# Design review of a minibinder against an IclR-like helix-turn-helix protein

The target was an IclR-like helix-turn-helix domain-containing protein from Actinomycetes.

Target sequence: MSLAECPPERRASLLLFGNRHKLELMAAFAQAEDGRVNLSDLAHEQGVPASVYYAPVNDLLRAGLVEKLPRQLPERRRWYRRSDSSVWPCVRALAVELSTIEVKAS

Starting binder sequence: NDDDELNADIALRIRLAKRFLEPALDIVRGSNEAAAAKLEAHEEALRALEAAAEGSRSRREKERIKRQLQALFQAMQGIRLQSDRDEARRRRQ

Co-folded model of the target and the binder:
């Protein structure tokens, strides 16, 4: 698959993290005002199966960058929250830069 | 056309690494001198790779530079994560 044909965000995600969807997942955490993300909601917004996020969210959990929130019934969906980390300003900076690239490419 | 894609790939990696590095340096310089020194060394390495890419005429050399850029970015991320953990540990004490 040609990298020029991918959306710039997913191309950057693959180049930097080795996973096409990790950057958009990290950006969702960085940009959420309360830092909370539901994978099914994100998948719906991005037009992908939620399963594309399972490996990268596990990476973030192991790195201590996100945490699982307690599931309180009747809520069946799993919520995650970003941990305090200086990585999140870096992720926001990447997201801004990529939006600049998309504007120039259009 | 394959060379154009490789050149664009390298340029994108350099651009994004520089963008990632700026906030990381600002943060660690205020709190972790050892991490700052390592990131400053990585900044110099990034500049050297950028210069090498601009002077390169060989696809093989550009592929090598691309691999070095990948490794450098992962090293920069590792320093950020360790600095965050060190800071959190200190605050618990």
């Amino acid at each position: 698959m040609s990298l020029a044909e991918c959306p710039p965000e997913r191309r950057a995600s693959l180049l930097l993290f080795g996973n096409r969807h990790k950057l958009e997942l990290m950006a969702a955490f960085a940009q959420a005002e309360d830092g909370r993300v539901n994978l099914s909601d994100l998948a719906h917004e991005q037009g992908v199966p939620a399963s594309v996020y399972y490996a990268p969210v596990n990476d973030l959990l192991r790195a201590g960058l996100v945490e699982k929130l307690p599931r309180q019934l009747p809520e069946r969906r799993r919520w995650y929250r970003r941990s305090d980390s200086s990585v999140w300003p870096c992720v926001r900076a990447l997201a801004v830069e990529l939006s600049t690239i998309e504007v120039k490419a259009s | 056309n394959d060379d154009d894609e490789l050149n664009a790939d390298i340029a994108l990696r350099i651009r994004l690494a520089k963008r990632f590095l700026e906030p990381a340096l600002d943060i660690v310089r205020g709190s972790n001198e050892a991490a700052a020194a390592k990131l400053e060394a990585h900044e110099e390495a990034l500049r050297a790779l950028e210069a090498a890419a601009e002077g390169s005429r060989s696809r093989r050399e550009k592929e090598r530079i691309k691999r070095q850029l990948q490794a450098l970015f992962q090293a920069m991320q590792g320093i950020r994560l360790q600095s965050d953990r060190d800071e959190a540990r200190r605050r618990r004490q």

All structures and binding outcomes described here were computed, and none was measured in an experiment.

Variant 1. With F20I+Q70L, the binder was predicted to be looser than the baseline, which was the starting design. The substitutions replaced an aromatic ring on binder helix 1 with a smaller branched side chain, and a hydrogen-bonding amide on helix 3 with a hydrocarbon. Neither design could be placed reliably on the target, so no contacts explained the loss, and it could not be assigned to either substitution alone. Both were dropped.

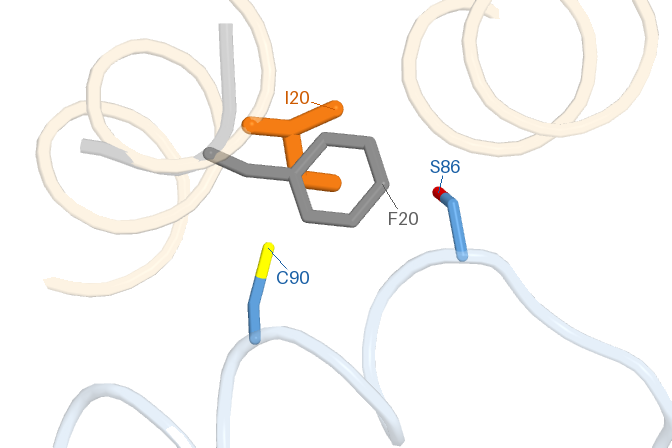
F20I near target S86 and C90, with the old binder laid onto the new pose, the old side chain in gray, the new one in orange and target residues in blue. In every panel, a dashed line is a polar contact in that particular model; the text counts only contacts that most of the models share.

Variant 2. The D9Y variant was predicted to associate with the target less readily than the baseline. A short, negatively charged side chain on binder helix 1 became a bulky neutral ring, which could not form a salt bridge. The binder's position was uncertain before and after the change, leaving it unclear whether charge or size was responsible. D9 was retained.

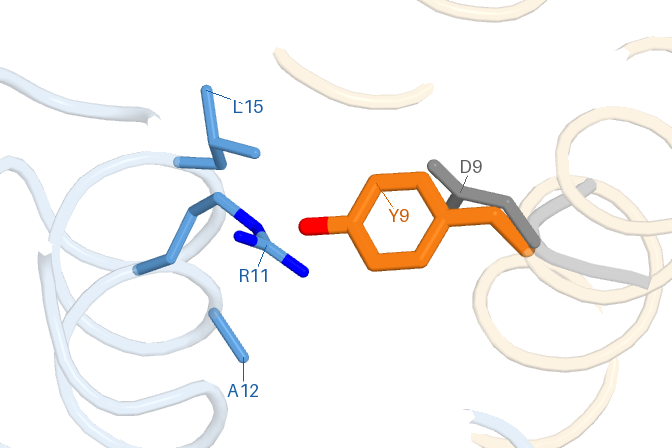
D9Y beside target R11, A12 and L15, with the old binder superimposed on the new pose.

Variant 3. In this binder, L16Y reduced predicted binding. Tyrosine kept much of the hydrophobic character of this helix 1 position, but brought a longer, rigid shape and a polar tip. No dependable binding mode emerged with either residue, so a poorer fit for the ring was only a possibility. The baseline kept its leucine.

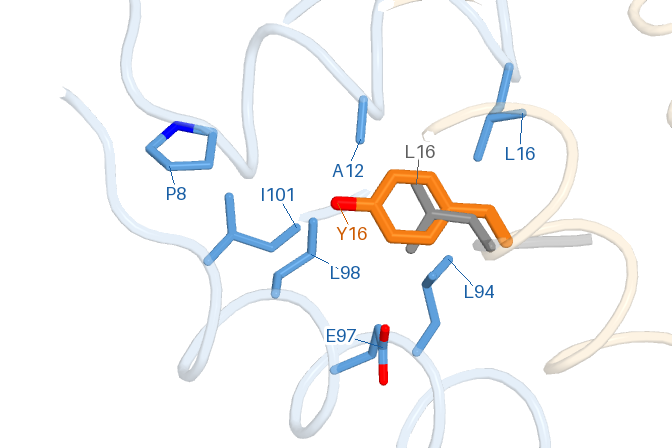
Binder substitution L16Y among target P8, A12, L16, L94, E97, L98 and I101.

Variant 4. L12A gave a binder that was expected to be looser than the baseline. Trimming this helix 1 leucine to a methyl group removed most of its nonpolar surface. Because alanine suits helices well, lost packing seemed a likelier cause than a disrupted helix, although neither modelled complex was certain enough to show it. The substitution was discarded.

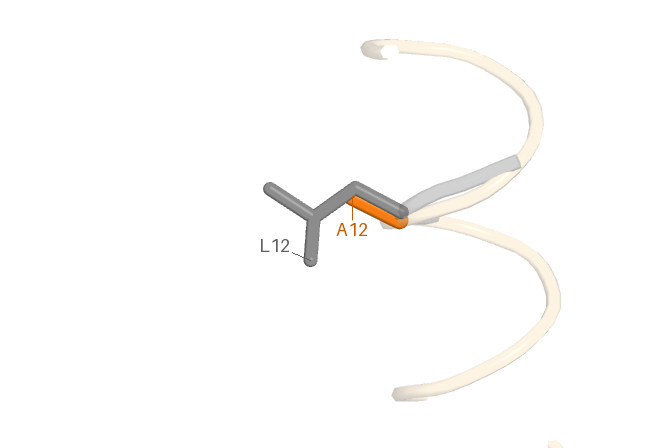
L12A with the old binder laid onto the new pose and no target residue near enough to be drawn.

Variant 5. The L12V variant associated less readily than the baseline in the predictions. Valine preserved more hydrocarbon at this helix 1 position than alanine had, but it is shorter than leucine and less comfortable in a helix. The docking remained unresolved. Taken together, the two substitutions suggested that the length of leucine was useful here, and L12 stayed.

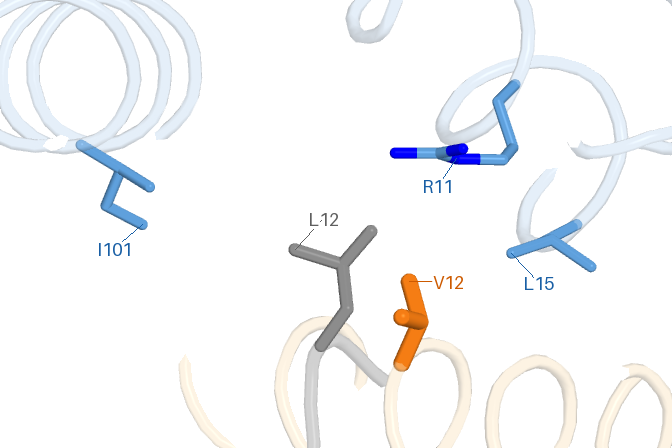
L12V with target R11, L15 and I101.

Variant 6. P23F lowered computed binding relative to the baseline. Proline lacks a backbone amide hydrogen and often bends a helix, so phenylalanine could have changed the shape of binder helix 1 as well as adding bulk. With no trustworthy placement for either design, those effects could not be separated. Removing a helical proline was evidently no guarantee of improvement, and P23 was kept.

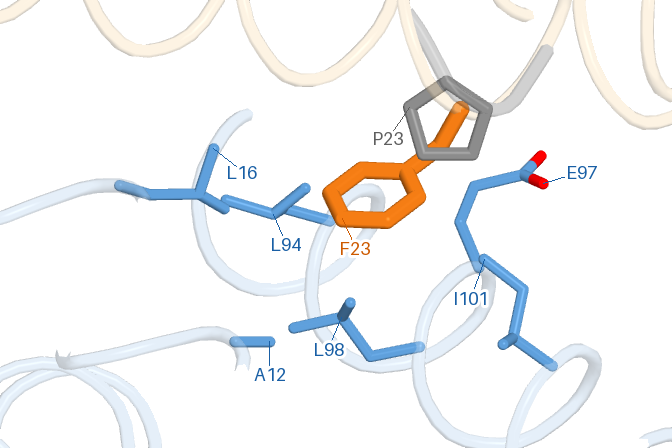
P23F near target A12, L16, L94, E97, L98 and I101, with the old binder overlaid on the new pose.

Variant 7. With Q70D, the modelled binder was likely looser than the baseline. Aspartate shortened this helix 3 side chain, added a negative charge and removed its ability to donate hydrogen bonds. The leucine in variant 1 had also lacked a donor, though it came with a second substitution. There were no reliable contacts against which to test that explanation, and Q70 remained.

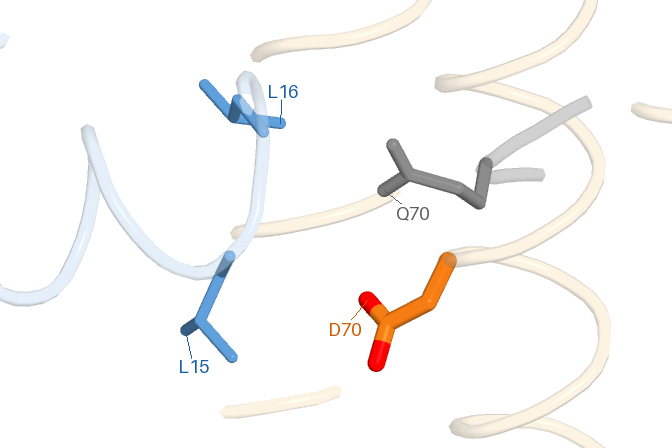
Q70D next to target L15 and L16.

Variant 8. The R19H variant was computed to associate less readily than the baseline. On binder helix 1, a long, flexible, positively charged side chain gave way to a shorter ring that is mostly neutral. Reach or charge may have mattered, but neither design settled convincingly on the target. The arginine was retained.

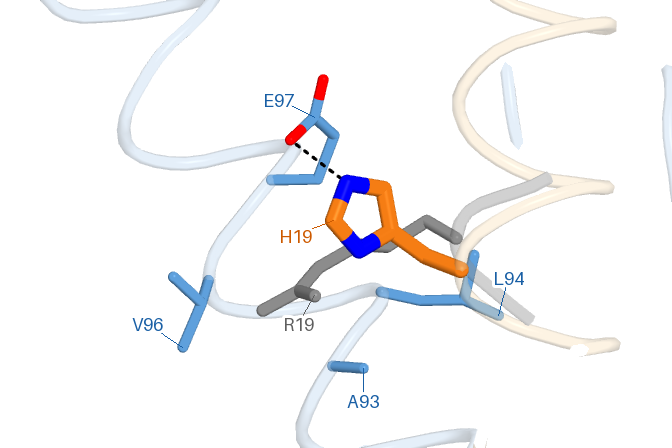
R19H alongside target A93, L94, V96 and E97.

Variant 9. L16H weakened predicted binding and was not carried forward. Like tyrosine in variant 3, histidine put a ring with polar atoms in place of the aliphatic leucine on binder helix 1. The complex was again too uncertain for its contacts to be read. The two results hinted that binder position 16 preferred a nonpolar, aliphatic side chain.

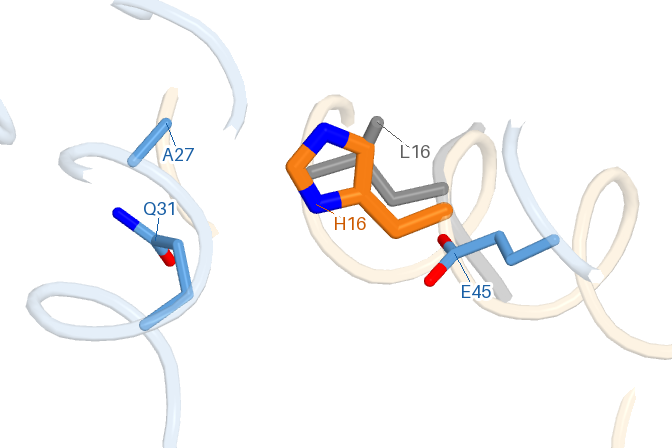
L16H near target A27, Q31 and E45, with the old binder superimposed on the new pose.

Variant 10. With A17T, the binder was predicted to be far tighter than the baseline. Where the alanine design had no reliable placement, the threonine design adopted a defined one. Yet T17, on binder helix 1, only grazed target L16, so its direct contact did not account for a gain of this size. The slightly larger, branched side chain may have adjusted the packing of the binder's helices or the presentation of neighboring residues. A17T was carried forward as the new baseline.

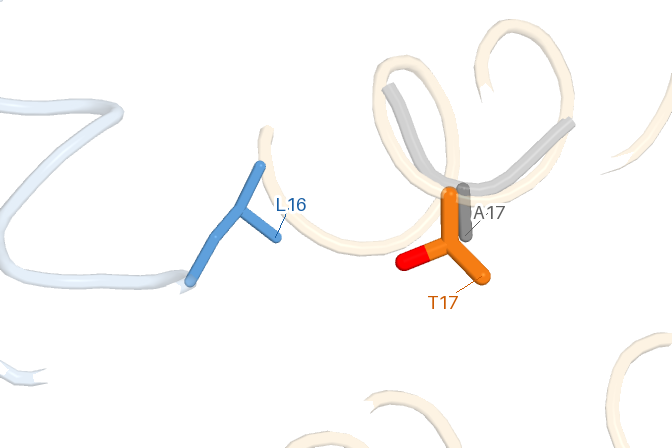
A17T beside target L16.

Variant 11. The R13M variant was predicted to associate more readily than the baseline. R13, on binder helix 1, had rested against target L15 and hydrogen-bonded to its backbone. Methionine gave up that bond but lay against both target L15 and L16, and a flexible, uncharged side chain plausibly suited those leucines better.

The surrounding contacts shifted too. Binder D9 gained packing with target L15, binder L12 replaced binder L16 against target A12, and binder Q70 traded a hydrogen bond to the backbone of target L16 for one to that of L14. Binder R80 lost its hydrogen bond to target S85. The benefit may therefore have come partly from a reseating of the interface. The baseline became A17T+R13M.

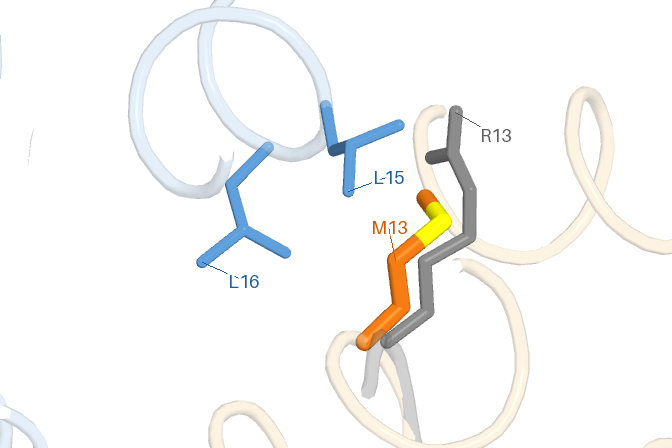
R13M with target L15 and L16.

Variant 12. In this binder, F73Y reduced modelled binding. F73, on helix 3, had sat against target L16, F17 and L94, and tyrosine met the same residues. Its added hydroxyl was probably unwelcome in such nonpolar surroundings, where burial would cost it contact with water. Elsewhere, binder Q77 gained packing with target V87 and binder R85 gained a hydrogen bond to the backbone of target A63. However, binder M13 lost touch with target L16, and binder Q70 lost its bond to the backbone of target L14. F73 was kept.

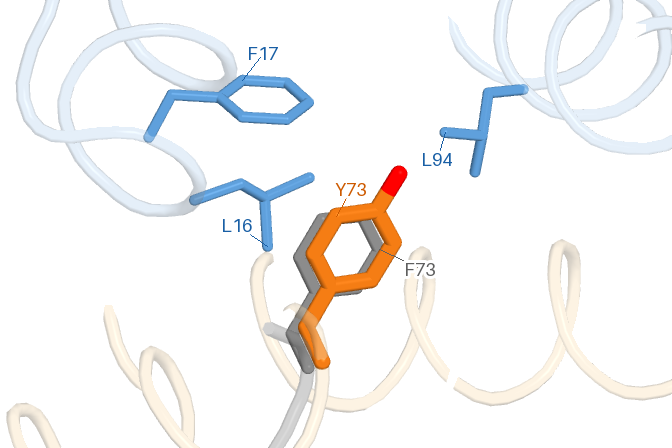
F73Y against target L16, F17 and L94.

Variant 13. K66Y left the binder far looser than the baseline in the predictions. The lysine, on helix 3, had only brushed target L15, whereas tyrosine packed against it, and binder L16 regained contact with target A12. At the same time, binder M13 lost target L16, binder F73 lost target L94, and binder Q70 lost its hydrogen bond to the backbone of target L14. The ring may have acted as a wedge, making a local contact while displacing more valuable ones. The baseline retained K66.

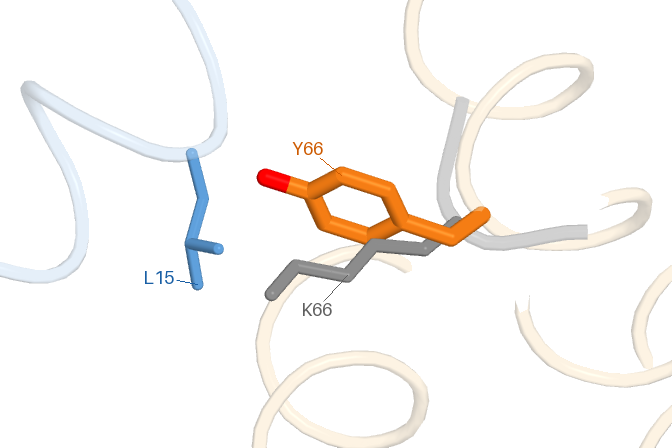
K66Y next to target L15.

Variant 14. The L16N+Q70S variant was expected to associate far less readily than the baseline. Binder L16, on helix 1, had nestled among target L16, L94, E97 and L98. Binder Q70, on helix 3, had hydrogen-bonded to the backbone of target L14 and L15 while leaning on target L16. With both replaced, the binder no longer had a dependable position. Asparagine was probably too polar for the leucine-rich patch, and serine may have been too short to reach the backbone, but their separate effects were unknown. Neither was adopted.

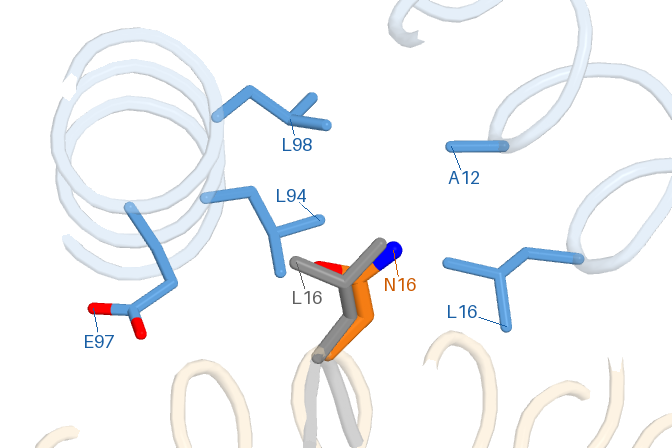
Binder substitution L16N among target A12, L16, L94, E97 and L98, with the variant laid onto the earlier design's pose.

Variant 15. L16Q+F73I sharply reduced predicted binding. In the baseline, binder L16 on helix 1 and F73 on helix 3 converged on target L16 and L94, with the leucine also reaching target E97 and L98 and the ring reaching target F17. The variant could not be docked with any certainty. Making one side chain polar and the other smaller probably undermined this shared hydrophobic center, although neither substitution was tested alone. The baseline was unchanged.

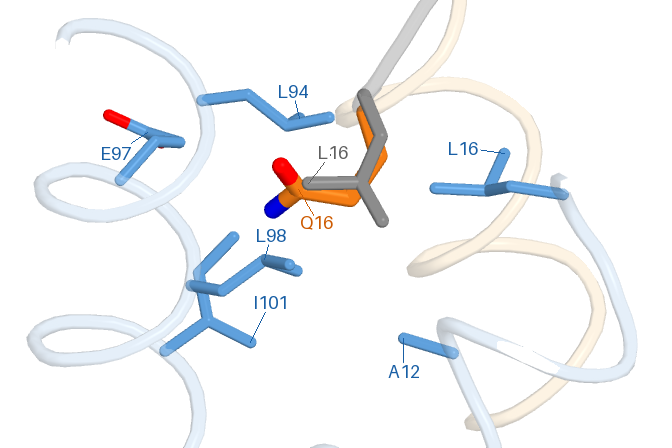
Binder substitution L16Q with target A12, L16, L94, E97, L98 and I101.

Variant 16. With P23W, the binder was predicted to be about on par with the baseline. The helix 1 proline had contacted target C90, and tryptophan spread across target P89, C90 and A93. The wider coverage brought no clear benefit, perhaps because it was offset by the cost of fitting a large ring or changing the helix's shape. That reading was also compatible with the loss seen for P23F in the starting design. P23 stayed in the baseline.

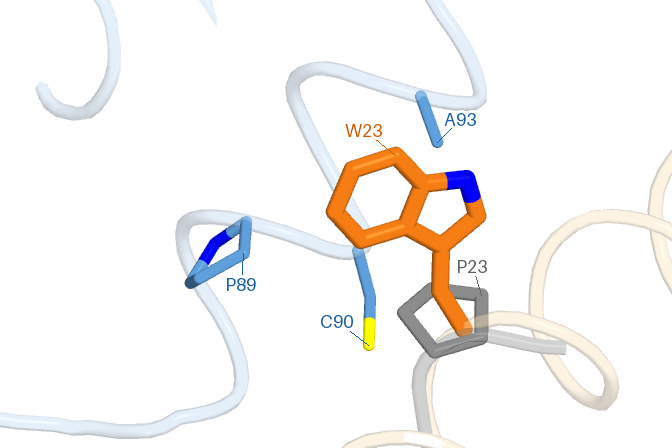
P23W beside target P89, C90 and A93.

Variant 17. The E63R+L81I variant was computed to associate more readily than the baseline. Both positions lay on binder helix 3. Position 63 made no persistent contact with the target as either glutamate or arginine, while position 81 rested on target L65 as either leucine or isoleucine. The new contacts were hydrogen bonds elsewhere, from binder Q74 to the backbone of target F17 and from binder R85 to the backbone of target A63. The altered branching at 81 or the charge reversal at 63 may have seated helix 3 more favorably, but neither could be credited alone. Both were carried forward.

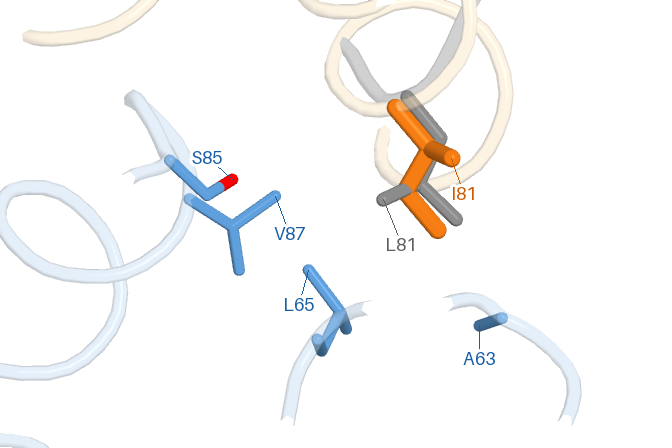
L81I near target A63, L65, S85 and V87.

The best design overall was R13M+A17T+E63R+L81I. It was predicted to bind far better than the starting design, and its interface was modelled with confidence.

Final binder sequence: NDDDELNADIALMIRLTKRFLEPALDIVRGSNEAAAAKLEAHEEALRALEAAAEGSRSRREKRRIKRQLQALFQAMQGIRIQSDRDEARRRRQ

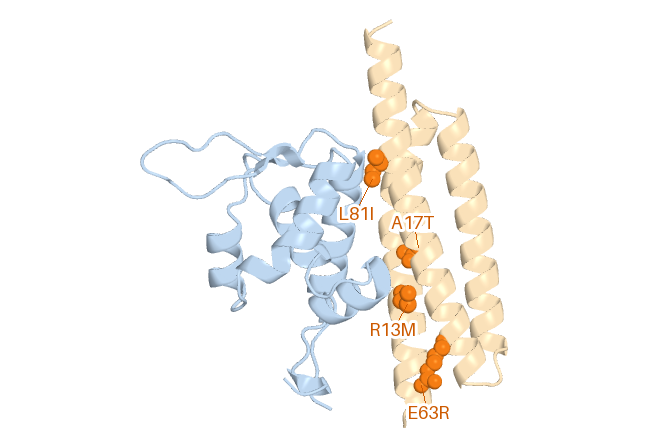
The whole final complex, with the target in pale blue, the binder in pale orange and the side chains that differ from the start as orange spheres.

The predictions favored a binder that used helices 1 and 3 to cover the hydrophobic patch formed by target L15, L16, F17, L94 and L98. At its center, they favored an aliphatic leucine at binder position 16, a phenyl ring without a hydroxyl at 73, and a flexible nonpolar methionine at 13. Binder L12 extended the packing to target A12, and binder F20 covered target C90 and L94. Further along, binder P23 reached target P89, C90 and A93 in the final model without needing a larger side chain, binder I27 met target S86 and P89, and binder I81 met target L65. Threonine was strongly favored over alanine at binder position 17 despite its slight contact, while R63 and I81 were supported only as a pair.

Around that center, the favored design matched the target's charges and bonded to its backbone. Acidic binder E5 and D9 formed salt bridges with target R11, and basic binder R15 and R19 did the same with target E97. Long polar side chains supplied backbone hydrogen bonds: binder Q70 to target L14 and L15, binder Q74 to target L16 and F17, and binder R85 to target A63. Binder R80 bonded to target S86, and binder D84 to target S85 and S86. Among these polar binder positions, only 9, 19 and 70 were varied, so the case for the others rested on the final model alone.

The predictions disfavored polar groups at binder positions 16 and 73, shorter side chains at 12, rings in place of the charges at 9 and 19, and the tested replacements for glutamine at 70. Added aromatic bulk was at best neutral at position 23 and very costly at 66. Extra contact at a substituted residue was thus a poor guide on its own, and the predictions favored designs that kept the hydrophobic center and its surrounding backbone hydrogen bonds engaged together.